Target, the bacterial small ribosomal subunit protein bS18: MAQQRKQQRNNTPKKQEKRYCFFKAYDIEDVDYKDIETLRRFLSSNMKIKPRRKTGLSAKYQRKVAKAIKQARIAGLLGFTAK

Starting binder, a 120-residue nanobody (VHH): QVQLQESGGGLVQPGGSLRLSCAASGLTVSNYLMSWYRQAPGKERELVATTSLGGTMKQYADSVKGRFTISRDNAKNTVSLQMNSLKPEDTAVYYCNLAAVGPDEDDDYWGQGTQVTVSS

Backbone model:
């Protein structure tokens, strides 16, 4: 039952999606590769980096996130779940 | 049943400190941005602080930078706002917010607010 997440906000629309870029909206200069919970939001279930349409990131921040994910994998902080 | 419970508000003298807390139930907070907003009477709600899903990337409104610290504890499903060096202009109702990241961000949850009053 996911009804309560709406909180009477009018189950509306996707119009505001186009204004969203997580790092731009919050003026974050760098992506922290140690922030695994954040990085996982940008990975699909098969551990590939989501396309920009799904991440909502600018091109600049998409590259930074991709770099941070690779760094996290090298450091052993973020596993590979192939298949 | 998602519920956000704010606590820690109150009356404090200028220069004093308060620590706000927001406990979430009915969801796993590690999937959400966690933020604090505030709204003073007659003004629009404004973002005060936000923190990334892992809590390591933080951003603050210029008016509170250096005085407020946001933190989250994903294991306890909580977010906190440490407010130091409080000023009368910090007087407002403070709201906890959880927002999903991504194109399907209909999951935007708000607490009911806690009053902070800074007055001598």
């Amino acid at each position: 039952m996911a009804q309560q997440r709406k909180q009477q906000r009018n189950n509306t629309p996707k119009k505001q999606e186009k204004r969203y870029c997580f790092f731009k909206a919050y003026d974050i200069e760098d992506v922290d590769y140690k922030d695994i919970e954040t990085l996982r939001r940008f990975l699909s279930s098969n551990m590939k980096i989501k396309p920009r349409r799904k991440t909502g990131l600018s091109a600049k921040y998409q590259r930074k996130v991709a770099k941070a994910i690779k760094q996290a994998r090298i450091a052993g902080l973020l596993g590979f779940t192939a298949k | 049943q998602v519920q956000l419970q704010e606590s820690g508000g109150g009356l404090v003298q200028p220069g004093g400190s308060l620590r706000l807390s927001c406990a979430a139930s009915g969801l796993t907070v590690s999937n959400y941005l966690m933020s604090w907003y505030r709204q003073a009477p007659g003004k629009e709600r404004e973002l005060v602080a936000t923190t990334s899903l892992g809590g390591t990337m933080k951003q603050y409104a210029d008016s509170v930078k250096g005085r407020f610290t946001i933190s989250r504890d994903n294991a306890k499903n909580t977010v906190s706002l440490q407010m130091n060096s409080l000023k009368p202009e910090d007087t407002a109702v403070y709201y906890c917010n959880l927002a999903a990241v991504g194109p399907d961000e209909d999951d935007d949850y708000w607490g009911q607010g806690t009053q902070v009053t800074v007055s001598s």

The site on bS18 combined aromatic side chains on helices (F22, F23, Y26 and F42), a largely acidic loop from D27 to D35, the helical residues E37, T38 and R41, and further basic residues such as K18, R19 and K54. All structures and effects on binding described here were computed, and none was measured. Residues are numbered sequentially along each chain, not by an antibody scheme.

Each mutant was made from, and compared with, the baseline, meaning the best design up to that point. The first baseline was the starting nanobody, which could not be placed reliably on the target.

## L53A

L53A, in CDR2, left the modelled interaction about as it was. The binder had no dependable placement with either leucine or the smaller alanine, so no contacts could be compared. The starting design remained the baseline.

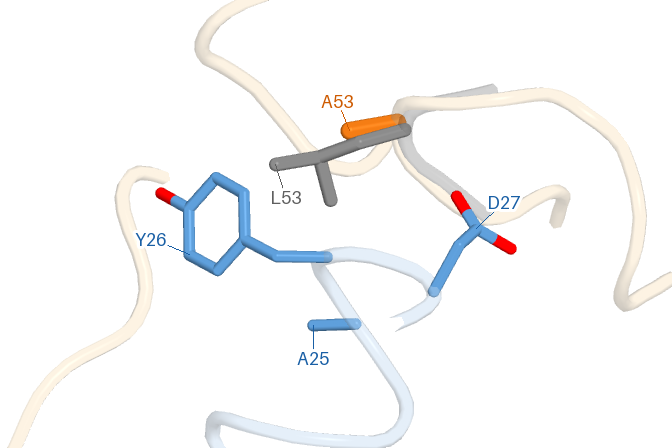
L53A near target A25, Y26 and D27, with the old binder laid onto the new pose, the old side chain in gray, the new one in orange and target residues in blue. These views use one predicted model apiece and draw its polar contacts as dashes; only those that persist from model to model count as bonds in the text.

## T50F

With T50F, also in CDR2, the modelled interaction got weaker, and the mutation was dropped. An aromatic ring needs much more room than threonine, but both poses were too uncertain to show whether crowding was the cause.

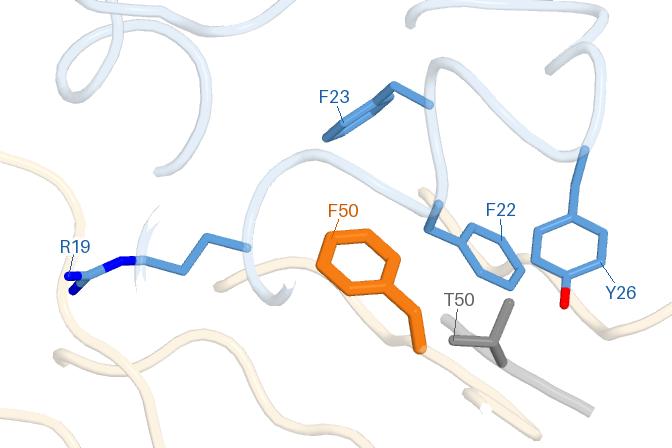
T50F with target R19, F22, F23 and Y26.

## T56N

The CDR2 mutation T56N weakened the modelled interaction. Asparagine kept the position polar while replacing threonine's hydroxyl and methyl groups with an amide. There were no trustworthy contacts to explain the loss, and threonine stayed.

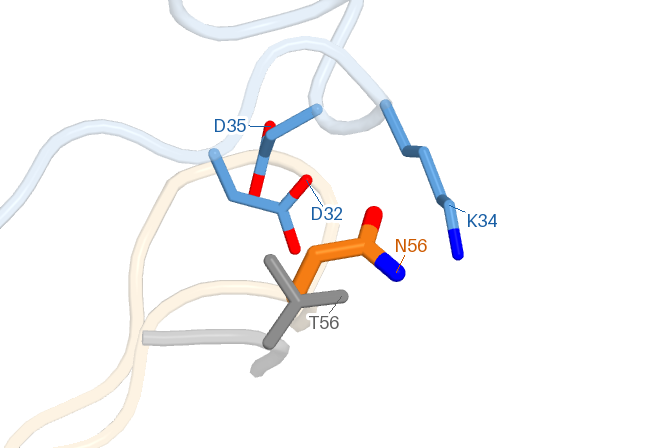
T56N beside target D32, K34 and D35.

## S52F

A weaker modelled interaction followed from S52F in CDR2. A small hydrogen-bonding side chain gave way to a large nonpolar one, and the binder still found no settled position on bS18. The mutant was set aside.

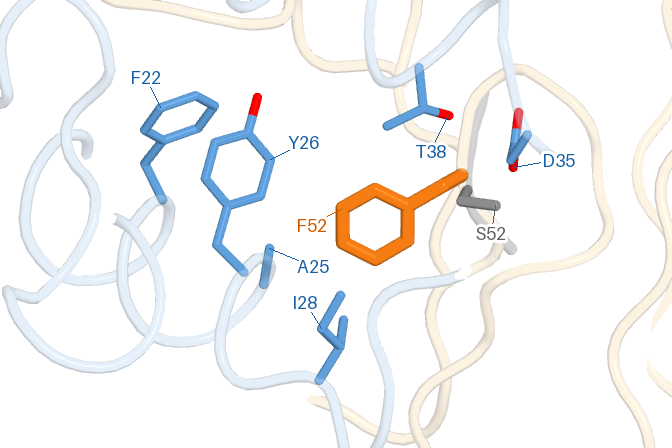
S52F with target F22, A25, Y26, I28, D35 and T38.

## S52N

S52N made the modelled interaction weaker and was not kept. Since a polar and a nonpolar replacement both lost ground, serine's small size may have mattered, although the unresolved poses could not confirm this.

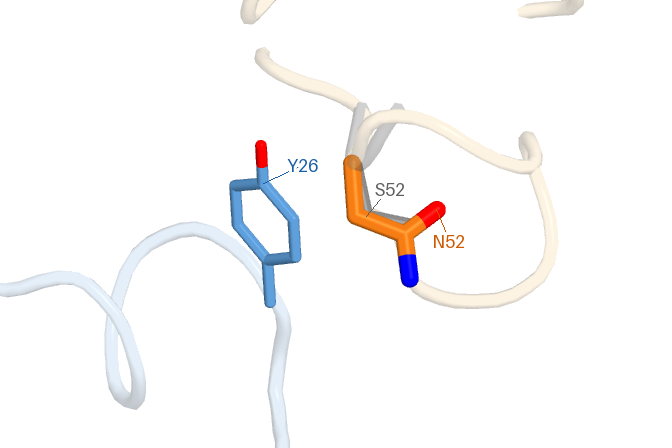
S52N near target Y26, with the old binder superposed on the new pose.

## L53G

The modelled interaction weakened with L53G, and the placement remained uncertain. Alanine had been tolerated here, so the cost may have come from glycine's extra backbone flexibility more than from losing leucine's bulk. Leucine was retained.

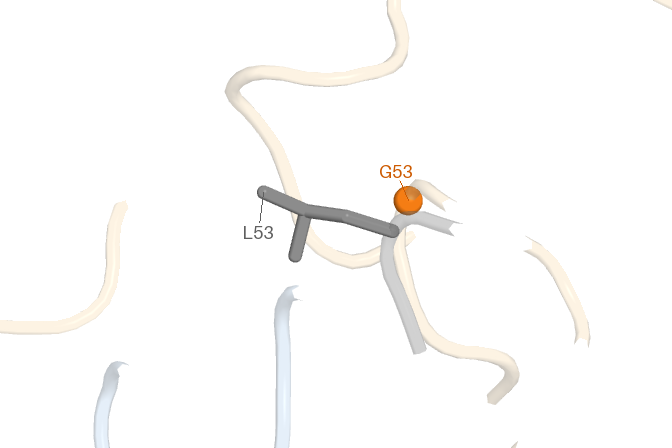
L53G with the old binder laid onto the new pose and no target residue close enough to draw.

## V101L

V101L, in CDR3, strengthened the modelled interaction. The previously unplaced binder now took a defined pose, in which L101 rested against target R41 and hydrogen-bonded to it through the backbone. Leucine reaches farther than valine, which may have let it meet the nonpolar stem of the arginine. This mutant became the baseline.

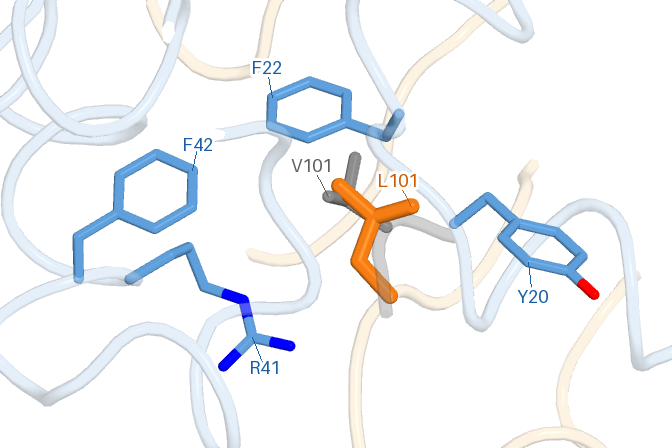
V101L with target Y20, F22, R41 and F42.

## A100W

With A100W in CDR3, the modelled interaction became weaker. Binder A100 had made no consistent contact with the target, and with tryptophan the pose became unreliable again. The large ring possibly disturbed the loop that presented L101. The baseline kept alanine.

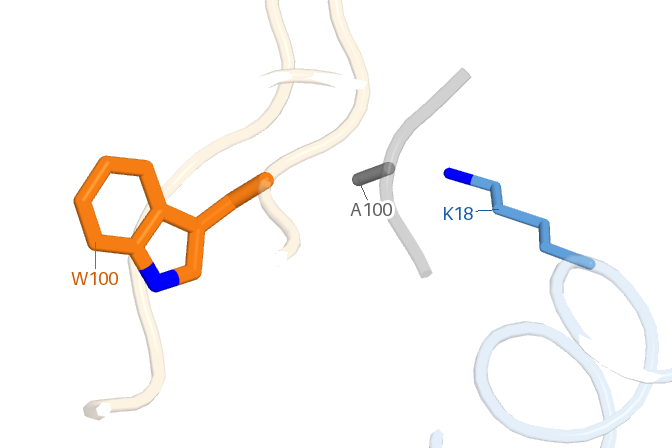
A100W near target K18.

## G102L

G102L, in CDR3, made the modelled interaction much stronger. Glycine had only grazed target R41, whereas leucine lay against target F42. The pose shifted as well: binder L101 gained contact with F42, and binder P103 with target K54 and T55. In exchange, L101 lost its backbone hydrogen bond to R41, and binder Q59 left target I28.

Covering an aromatic side chain with adjacent leucines probably outweighed those losses, and replacing glycine may also have steadied the loop. V101L/G102L became the baseline.

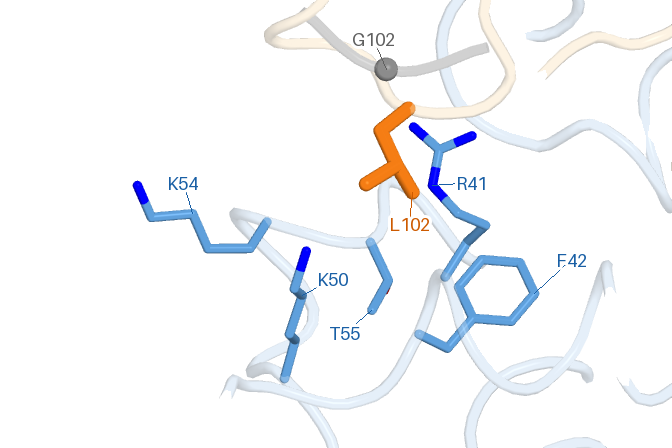
G102L with target R41, F42, K50, K54 and T55.

## T50I

The modelled interaction grew stronger with T50I in CDR2. Both threonine and isoleucine sat against target Y26. Isoleucine keeps threonine's branched shape but is wholly nonpolar, which probably suited the tyrosine ring better. The earlier loss with phenylalanine suggests that shape mattered too, although that mutant was made in the starting design. The baseline was now T50I/V101L/G102L.

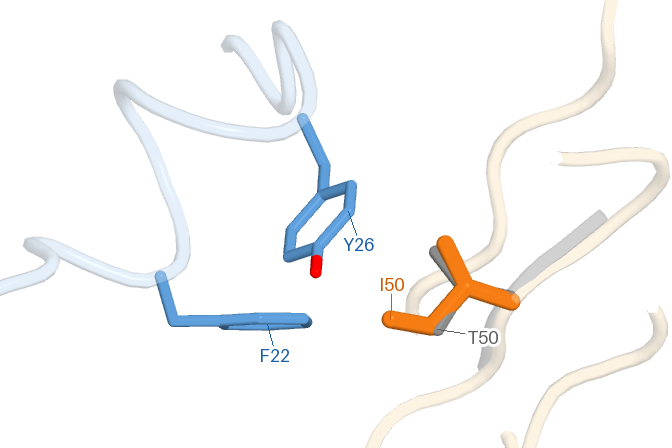
T50I beside target F22 and Y26.

## D108E

D108E, in CDR3, produced no appreciable change in the modelled interaction. Aspartate had formed a salt bridge with target K18, while the longer glutamate found no lasting partner and the pose shifted. That bridge apparently contributed little, or the shift compensated for it. The mutation was not carried forward.

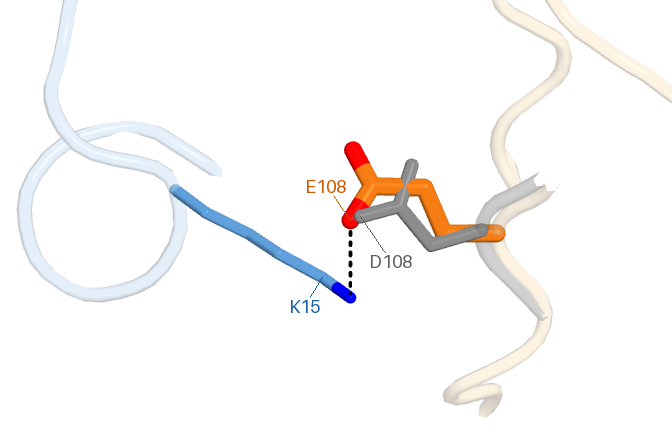
D108E near target K15, with the old binder overlaid on the new pose.

## N31D

The modelled interaction held level with N31D in CDR1. Either residue made a backbone hydrogen bond to target R41, a contact that need not depend on the side chain. Adding a negative charge near the arginine brought no evident benefit, so asparagine stayed.

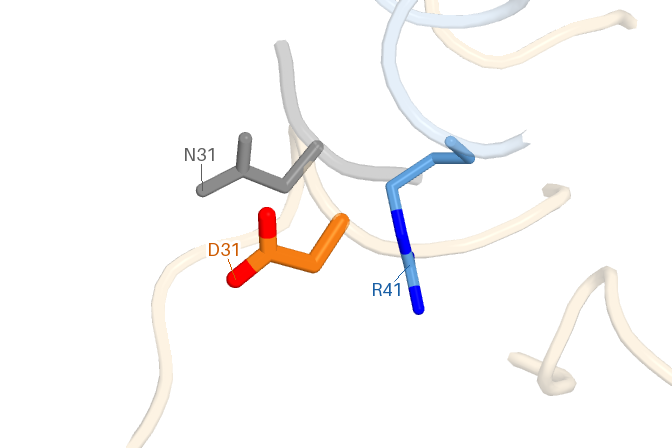
N31D beside target R41.

## L33V

L33V, in CDR1, left the modelled interaction essentially unchanged. Valine touched target F22 as leucine had, suggesting that either aliphatic side chain was enough to meet this ring. The baseline kept leucine.

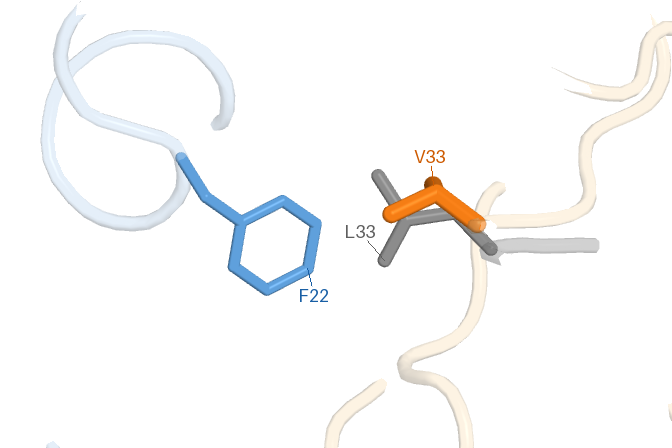
L33V beside target F22.

## T56H

With T56H, the modelled interaction stayed about the same. Threonine's side-chain hydrogen bonds to target D32 and D35 disappeared, but histidine still lay against both, reached target K34 and kept the backbone hydrogen bond to D35. The pose shifted, and binder G55 gained its own backbone bond to D35.

These gains may have offset the losses. Asparagine had fared worse in the starting design, so the tolerance cannot be assumed for every polar residue. T56H was not adopted.

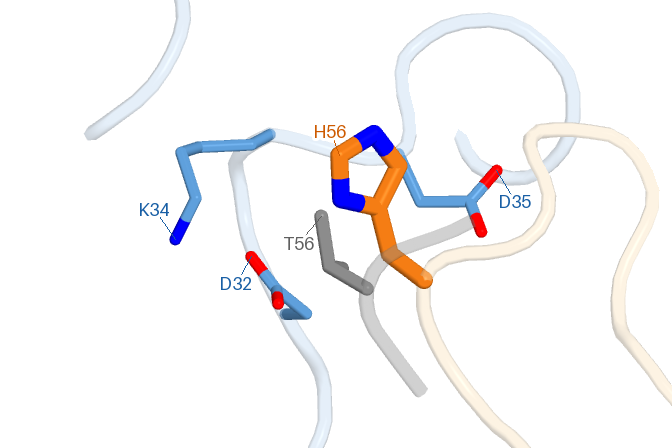
T56H with target D32, K34 and D35.

## L53Y

L53Y weakened the modelled interaction sharply and was discarded. Like leucine, tyrosine contacted target E37, T38 and R41 and made a backbone hydrogen bond to T38, but binder N31 lost its backbone bond to R41. The larger ring may have crowded the arginine, which would fit the earlier tolerance of alanine. The contacts alone did not explain so large a drop.

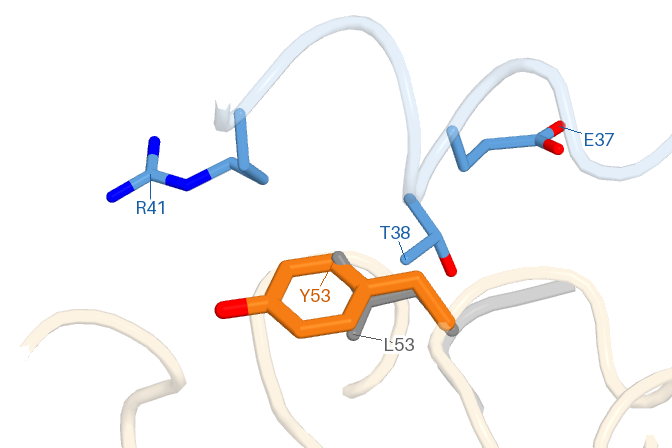
L53Y with target E37, T38 and R41, the old binder laid onto the new pose.

## M57K

The modelled interaction became far weaker with M57K in CDR2. Methionine had nestled among target F23, I28, V31, D32, D35 and T38, and with lysine the binder no longer had a reliable pose. Despite the nearby aspartates, burying a charge against the nonpolar part of this pocket was probably too costly. Methionine was retained.

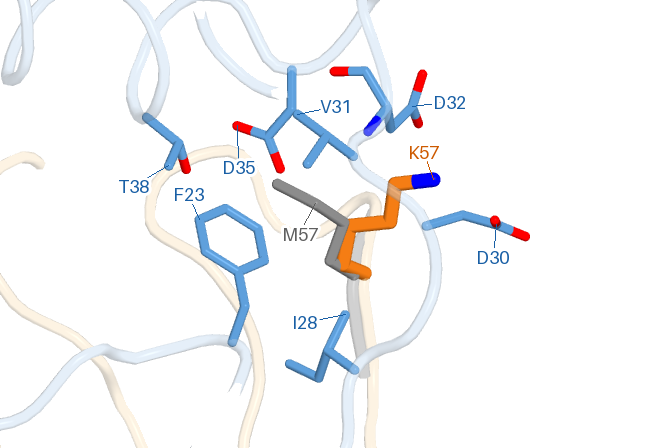
M57K laid onto the earlier design's pose, with target F23, I28, D30, V31, D32, D35 and T38.

## M57H

M57H gave a much weaker modelled interaction and was not kept. Histidine still touched target F23, I28, V31 and D32, and added hydrogen bonds to the backbone of D30 and D32. However, it lost methionine's contacts with D35 and T38, and binder T56 lost both its packing against D35 and its backbone bond to it. Taken with lysine, this suggests that the pocket favored a flexible, nonpolar side chain, whose fit new hydrogen bonds could not replace.

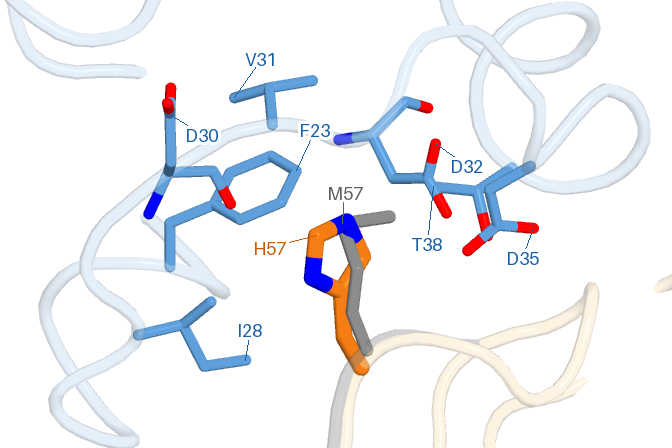
M57H with target F23, I28, D30, V31, D32, D35 and T38.

## The resulting design

The best design overall was T50I/V101L/G102L, with a well-defined predicted interface and a modelled interaction far stronger than that of the starting nanobody.

Its sequence: QVQLQESGGGLVQPGGSLRLSCAASGLTVSNYLMSWYRQAPGKERELVAITSLGGTMKQYADSVKGRFTISRDNAKNTVSLQMNSLKPEDTAVYYCNLAALLPDEDDDYWGQGTQVTVSS

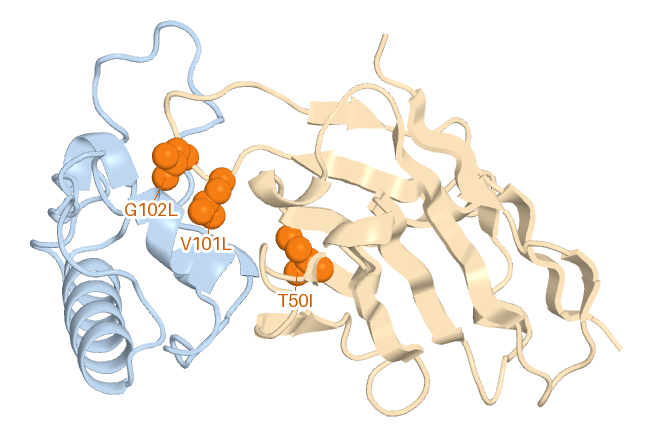
The whole final complex, with the target in pale blue, the binder in pale orange and the side chains changed by T50I/V101L/G102L as orange spheres.

## What bS18 wants from a binder

Although the site is rich in charged residues, the predictions favor aliphatic side chains against its aromatic ones. In CDR3, that means leucine at 101 against target F22, R41 and F42, and leucine at 102 against F42, with binder P103 lying on target R19, K54, T55 and G56. Target Y26 is met by isoleucine at binder position 50 together with framework L47. At binder position 33, either leucine or valine serves against target F22.

In CDR2, the predictions favor methionine at 57 for the pocket lined by target F23, I28 and V31, and leucine at 53 against target E37, T38 and R41. Small residues around them supply the hydrogen bonds: binder S52, T56 and the backbone of G54 all engage target D35, though histidine is tolerated at 56.

Charge changes look less useful. Binder E105 and D108 form predicted salt bridges with target R41 and K18, respectively, but E105 was never varied, and neither D108E nor N31D made a clear difference.

Above all, the predictions argue against lysine or histidine at binder position 57 and tyrosine at 53. They also disfavor tryptophan at 100 and, on the less certain evidence of the unplaced starting design, phenylalanine at 50, phenylalanine or asparagine at 52, glycine at 53 and asparagine at 56.